# A nanobody against exodeoxyribonuclease III

The target is exodeoxyribonuclease III from Betaproteobacteria, possibly just one domain of it.

Target sequence: MPKIVSANLNGIRSAAKKGFFEWLQKEAPDFVCVQELKAQAADMTEDFLAPAGYVGHFHYAQKKGYSGVGVYSRRQPDSVRIGFGNTEFDDEGRYVECDYGDLTVISVFGRSCCWLF

Starting nanobody, numbered sequentially along the chain: QVQLQESGGGLVQAGGSLRLSCAASEHISSAVILGWFRQAPGKEREFVAAILTLSDKIYYADSVKGRFTISRDNAKRTQYLQMSSLKPEDTAVYYCAALDFLLPSDEPDGFDYWGQGTQVTVSS

In silico complex, binder last:
């Protein structure tokens, strides 16, 4: 059973200052679903996008400093879906689906559940 | 409020087949997971099958792979669970469920809509 963690960051830059990435290296979960990034792509440093031993995939909100979800994992996914695929629903950064072949991890706004299939 | 309604349960002999249906009272355009769960007496509710609606990927619990098929008909707002080669251990109340990414959720299993359940009983 893989170790999966869900974390509400309440801002990825603030979480970094509070030790989130040090925690990530120490605990080394197989998957981390993150919520409340409160950052857009331009705000993401290499250390946020791909911390050592991890790859990350994110759905950013159009509004700055708002919402956003992602998945950190120790494995490259076979495929990634970012967003619902509809501009009516996709402006708030609510959905990332990562498929690894033998399982799928989904990070969804307002949920800390990882869906393991 | 969206309501899910299961139908098609009943009594069947081992080796038999049943098709469960789950109709939604209205279209759920933001549903991203459709699923079936079951609960046997004295046991916790367990996952049976799911469709990830955006990618059309389908998943089954190991105990039902090769015997059960999940499907859907969006025009009818209905999902289905075709069960074949039924065993007494498949006896349970079966629930359909849907996860709506636009809703805030306090639901214990992370799904937003649940049906009332339909009893499936497989006699030996």
């Amino acid at each position: 059973m893989p170790k999966i963690v869900s974390a509400n960051l309440n801002g990825i830059r603030s979480a970094a200052k509070k030790g989130f990435f040090e925690w990530l290296q120490k605990e080394a979960p197989d998957f981390v679903c993150v919520q409340e990034l409160k950052a857009q792509a331009a705000d993401m440093t290499e250390d946020f996008l791909a911390p050592a031993g991890y790859v990350g995939h994110f759905h950013y909100a159009q509004k700055k400093g708002y919402s956003g979800v992602g998945v950190y994992s120790r494995r490259q996914p076979d495929s990634v879906r970012i967003g619902f695929g509809n501009t009516e629903f996709d402006d708030e950064g609510r959905y990332v689906e990562c498929d690894y072949g033998d399982l799928t991890v989904i990070s969804v706004f307002g949920r800390s559940c990882c869906w393991l299939f | 409020q969206v309501q899910l309604q299961e139908s098609g349960g009943g009594l069947v002999q081992a080796g038999g087949s049943l098709r469960l249906s789950c109709a939604a009272s209205e279209h759920i355009s933001s549903a991203v997971i459709l699923g079936w769960f079951r609960q046997a007496p004295g046991k916790e509710r367990e996952f049976v099958a799911a469709i990830l609606t955006l990618s059309d990927k389908i998943y089954y619990a190991d105990s039902v792979k090769g015997r059960f098929t999940i499907s859907r008909d969006n025009a009818k707002r209905t999902q289905y669970l075709q069960m074949s080669s039924l065993k007494p251990e498949d006896t349970a109340v079966y629930y359909c469920a849907a996860l709506d990414f636009l809703l805030p959720s306090d639901e214990p299993d992370g799904f937003d809509y649940w049906g009332q359940g339909t009893q499936v009983t497989v006699s030996s």

Every structure and every effect on binding here is a computational prediction, not a measurement.

## The three binding loops

Round 1 makes L54->W in the nanobody's CDR2 and L103->G in CDR3. Relative to the starting design, the pair seems to disfavor complex formation in the model. Neither version docks reliably, so contacts cannot explain why.

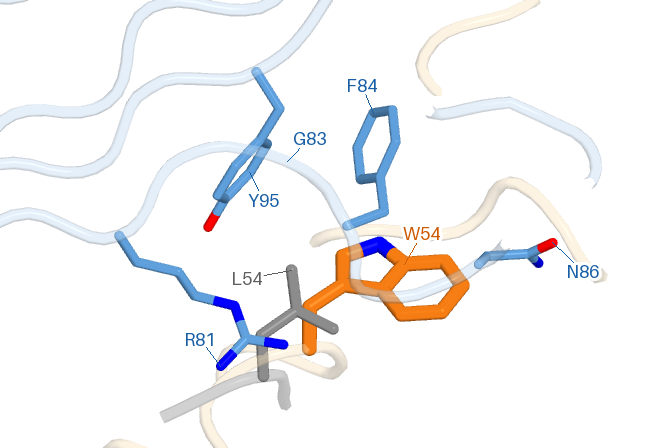
L54->W near target R81, F84 and Y95, with the old side chain gray, the new one orange and target residues blue. These views use one predicted model apiece and draw its polar contacts as dashes; only those that persist from model to model count as bonds in the text.

Round 2 combines I33->L in CDR1 with L99->F in CDR3, which the model says likely diminishes binding. Both positions stay hydrophobic while changing shape, but there is still no dependable structure to interpret.

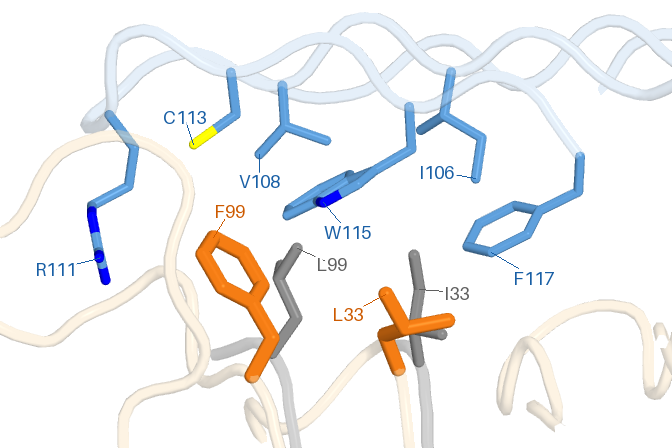
I33->L and L99->F near target V108, R111, W115 and F117.

Round 3 tries K57->S in CDR2, and this variant is expected to bind more weakly than the start. It gives up a positive charge, though its placement is too uncertain to identify a partner. The starting design remains the current lead.

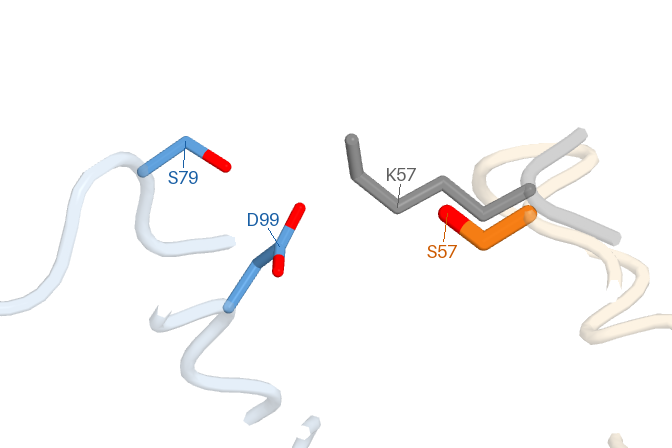
K57->S near target S79 and D99.

Round 4 pairs V32->I in CDR1 with F101->L in CDR3. Together they are predicted to strongly favor complex formation, and both are carried forward. The nanobody now has a well-defined position: its I32 rests against target F84, Y95 and V108, and its L101 against target F84, F89, R94 and Y95. A slightly larger side chain at 32 and a smaller one at 101 plausibly fit this aromatic patch better, but neither can be credited alone.

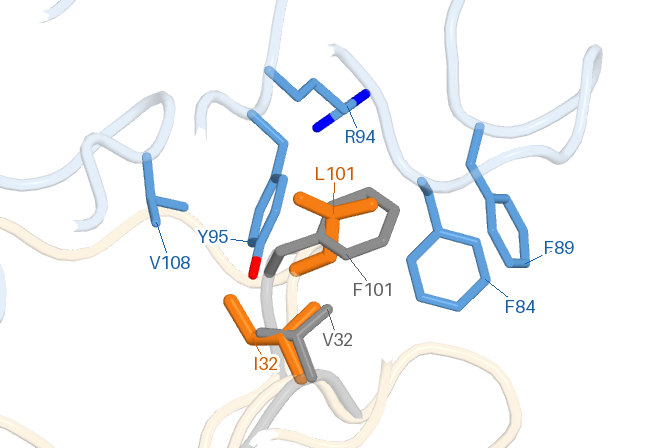
V32->I and F101->L among target F84, F89, R94, Y95 and V108.

## The target loops around F89 and G110

Round 5 makes S105->A in CDR3, which in the model likely has no effect on binding and is not kept. Binder S105 forms a backbone-to-backbone hydrogen bond with target G110 and touches target R111. Alanine retains only the latter contact, suggesting that neither the hydroxyl nor that bond is essential.

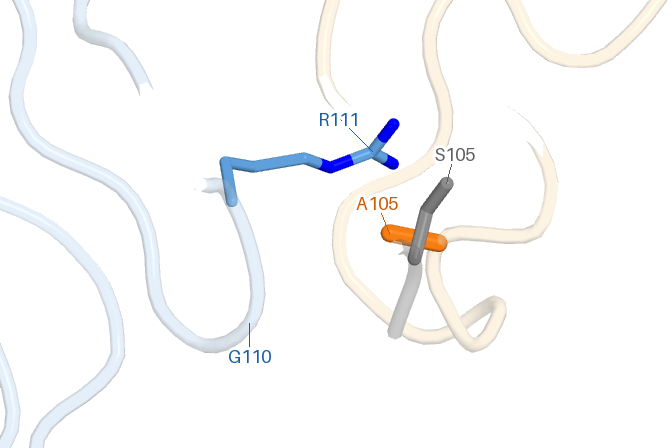
S105->A beside target G110 and R111.

Round 6 tries S30->L in CDR1, a variant predicted to bind more weakly than the current lead. Serine and leucine both touch target F89, but other contacts shift: binder L101 trades target Y95 for V108, and binder L102 loses target R94. The added bulk may disturb how CDR3 sits.

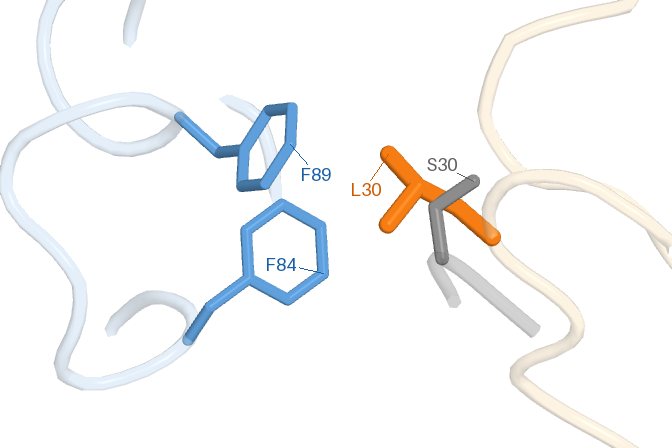
S30->L beside target F84 and F89.

Round 7 makes S105->G, which seems to leave modelled complex formation unaffected, so serine stays. Glycine keeps the backbone bond to target G110 and loses the contact with target R111, the reverse of alanine. This side chain apparently contributes little.

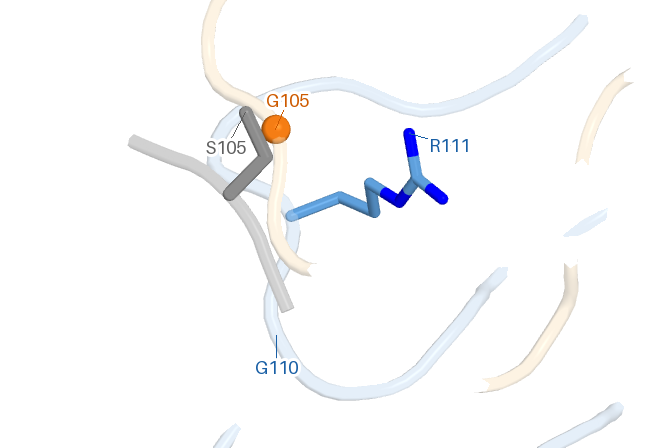
S105->G beside target G110 and R111.

Round 8 makes P108->A in CDR3, which the model suggests leaves binding unchanged. Proline only grazes target C113, and alanine has no lasting contact, so there is probably little to lose. The current lead stands.

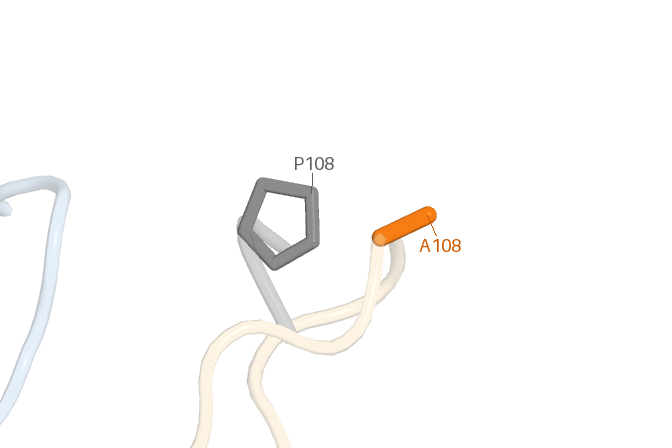
P108->A, with the old binder overlaid on the new pose and no target residue close enough to draw.

## The target strands and the neighboring aromatic patch

Round 9 combines L52->G in CDR2 with L102->F in CDR3. The variant is expected to bind far more weakly than the current lead. Binder L52 covers target T104, I106 and F117, while binder L102 meets target F89 and R94; after the substitutions, the model cannot place the nanobody reliably. Glycine may leave a cavity, phenylalanine may crowd its neighbors, or both.

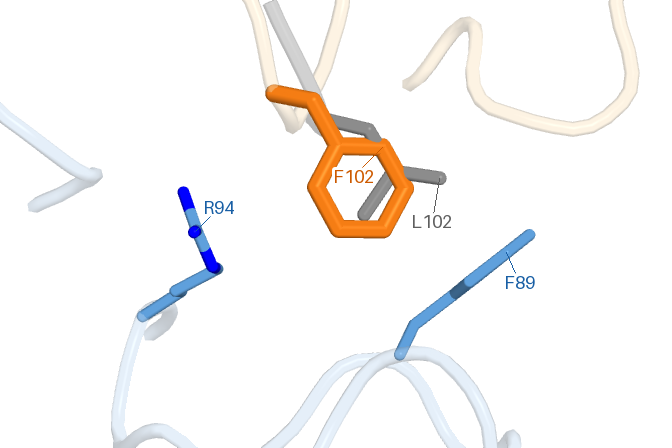
L102->F near target F89 and R94.

Round 10 pairs S29->Y in CDR1 with L52->A, which is predicted to strongly disfavor complex formation. Again no dependable pose remains. Binder S29 only brushes target F84 and F89, and tyrosine may not fit there. Shortening binder L52 is the common thread with round 9, which points to lost hydrophobic packing without proving it.

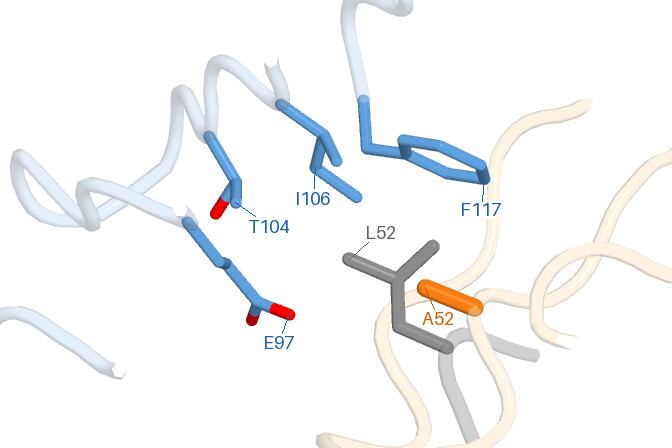
L52->A near target E97, T104, I106 and F117.

Round 11 makes S30->I and K57->H, which according to the model likely diminish binding. Binder I30 reaches target F84 as well as F89, but binder L102 loses target R94, just as in round 6. Histidine still touches target D99 but lacks lysine's salt bridge, as expected of a shorter, mostly neutral side chain. Either substitution could be responsible.

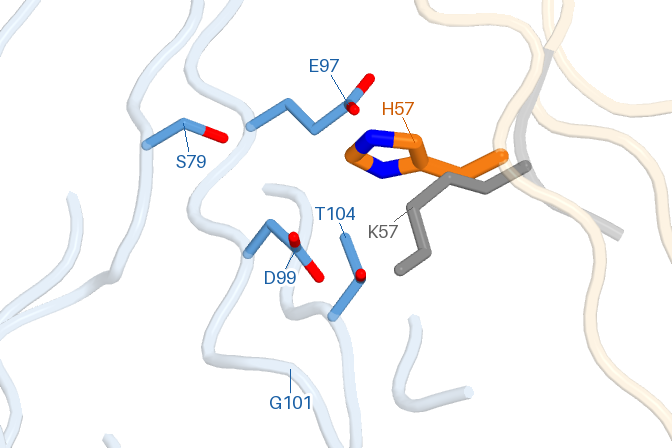
K57->H near target S79, E97 and D99.

Round 12 combines I32->L with L52->N, giving weaker predicted binding than the current lead. Leucine at 32 loses the steady contacts with target F84, Y95 and V108, hinting that branching matters. Asparagine at 52 exchanges hydrophobic packing for hydrogen bonds to target Y95 and E97. Binder S30 also leaves target F89, and binder L101 and L102 leave target R94. The new bonds apparently do not compensate, and the round 4 design remains the current lead.

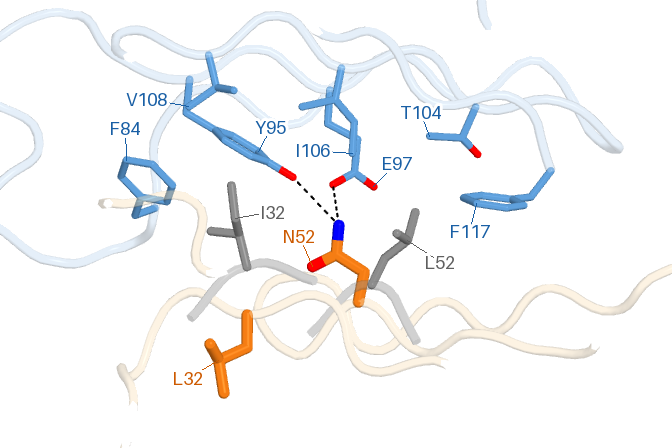
I32->L and L52->N among target F84, Y95, E97, I106, V108 and F117.

## The target segment from F109 to F117

Round 13 makes P104->R in CDR3. Relative to the current lead, it seems to favor complex formation in the model, and it is kept. Proline scarcely reaches target G110, whereas arginine lies against target F109 and G110. No salt bridge appears, so the benefit may come from longer reach or a less constrained backbone.

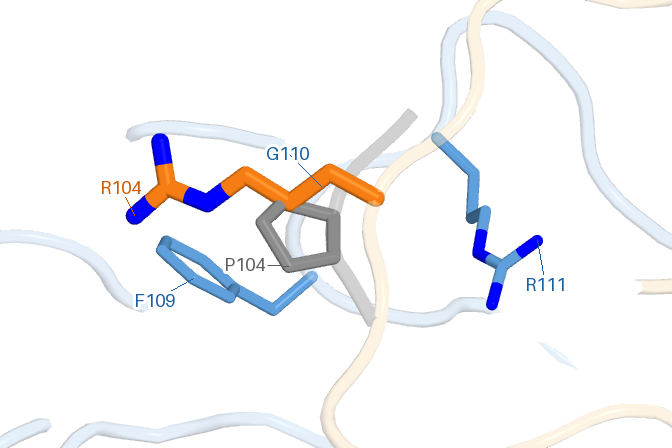
P104->R beside target F109, G110 and R111.

Round 14 pairs A31->I in CDR1 with F111->W in CDR3. The model says they likely enhance binding, and both join the current lead. Binder position 31 only skims target F84 before and after. At binder position 111, a marginal contact with target W115 becomes packing against both W115 and F117, plausibly because tryptophan offers a broader ring.

Elsewhere, binder K57 gains a hydrogen bond to target S79 and a salt bridge to target E97, while binder I33 loses target W115 and binder L52 loses target T104. The contacts change more at 111 than at 31, but neither substitution is tested alone.

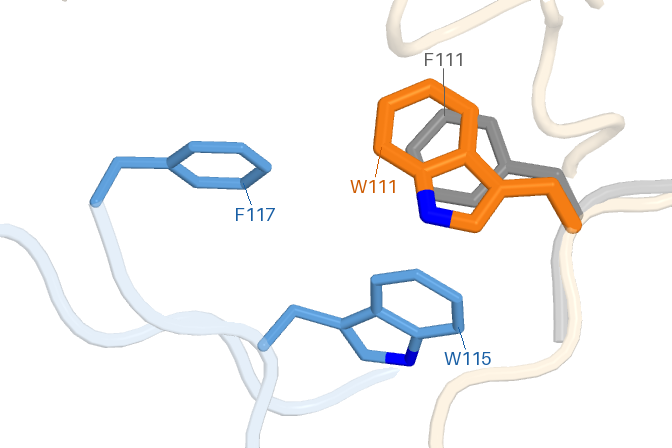
F111->W beside target W115 and F117.

Round 15 tries D112->T in CDR3, and the variant is expected to bind far more weakly than the current lead. Aspartate forms a salt bridge with target R111, which neutral threonine hardly touches. Binder W111 also loses target W115, and binder K57 loses its links to target S79 and E97. Although some other contacts form, the charge pair appears to anchor the wider interface.

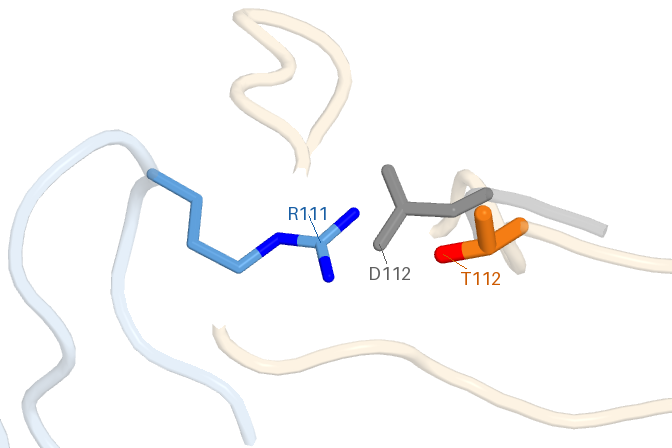
D112->T beside target R111.

Round 16 makes Y59->R in CDR2, which seems to leave predicted complex formation unaffected and is not adopted. Both residues lie against target F117, while the hydrogen bond moves from target T104 to the backbone of target L116. Other contacts reshuffle: binder K57, for example, leaves target S79 and E97 and meets target F117. Gains and losses may roughly cancel.

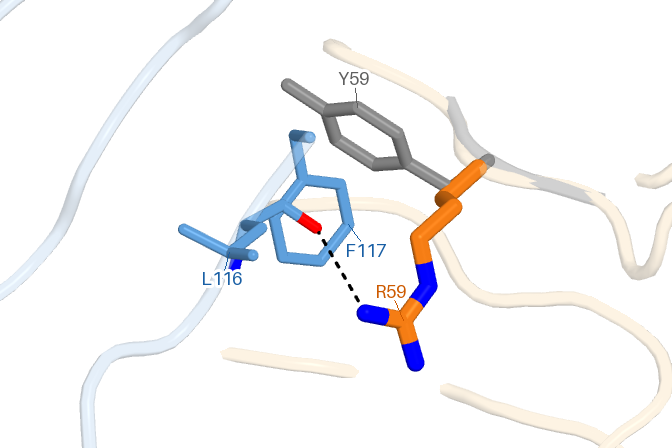
Y59->R near target L116 and F117, with the old binder overlaid on the new pose.

Round 17 tests L99->F alone. From what the model says, it likely diminishes binding sharply, and it is dropped. Binder L99 nestles against target R111 and W115; with phenylalanine, no reliable complex emerges. The rigid ring may be too large here, which is also consistent with round 2.

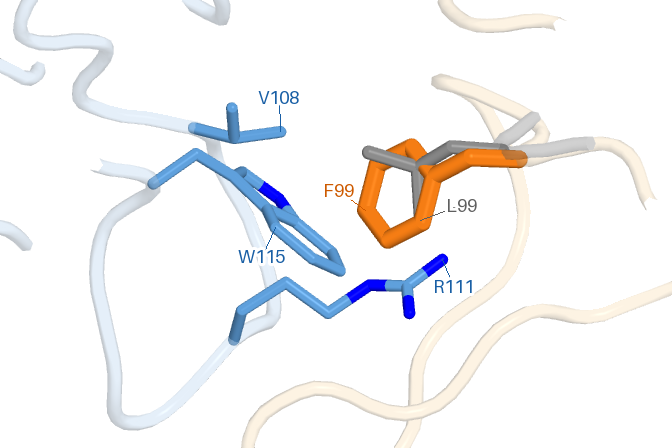
L99->F near target V108, R111 and W115.

## The interface as a whole

The best design carries A31->I, V32->I, F101->L, P104->R and F111->W. It has a confidently modelled interface and is predicted to bind far better than the start.

Final sequence: QVQLQESGGGLVQAGGSLRLSCAASEHISSIIILGWFRQAPGKEREFVAAILTLSDKIYYADSVKGRFTISRDNAKRTQYLQMSSLKPEDTAVYYCAALDLLLRSDEPDGWDYWGQGTQVTVSS

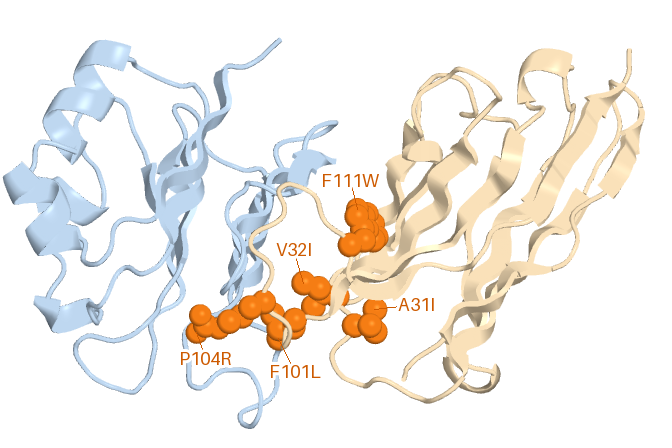
The final complex, with the target pale blue, the binder pale orange and side chains that differ from the start as orange spheres.

The predictions favor medium-sized aliphatic side chains against the target's hydrophobic surfaces. Binder I32, L54, L101 and L102 cover the patch around target F84, F89 and Y95; binder L52 meets target I106 and F117; and binder L99 meets target R111 and W115. Larger residues appear welcome at binder position 111, where tryptophan spans target W115 and F117, and at 104, where arginine rests on target G110.

They also favor complementary charges: binder D112 opposite target R111, and binder K57 opposite target E97 and D99. Binder positions 59, 105 and 108 tolerate the substitutions tried.

The predictions argue against removing the binder's acid at 112, placing phenylalanine at 99 or adding bulk at 30. Replacing lysine at 57 also looks unfavorable, as does making 52 small or polar, although the evidence at 52 comes only from paired substitutions.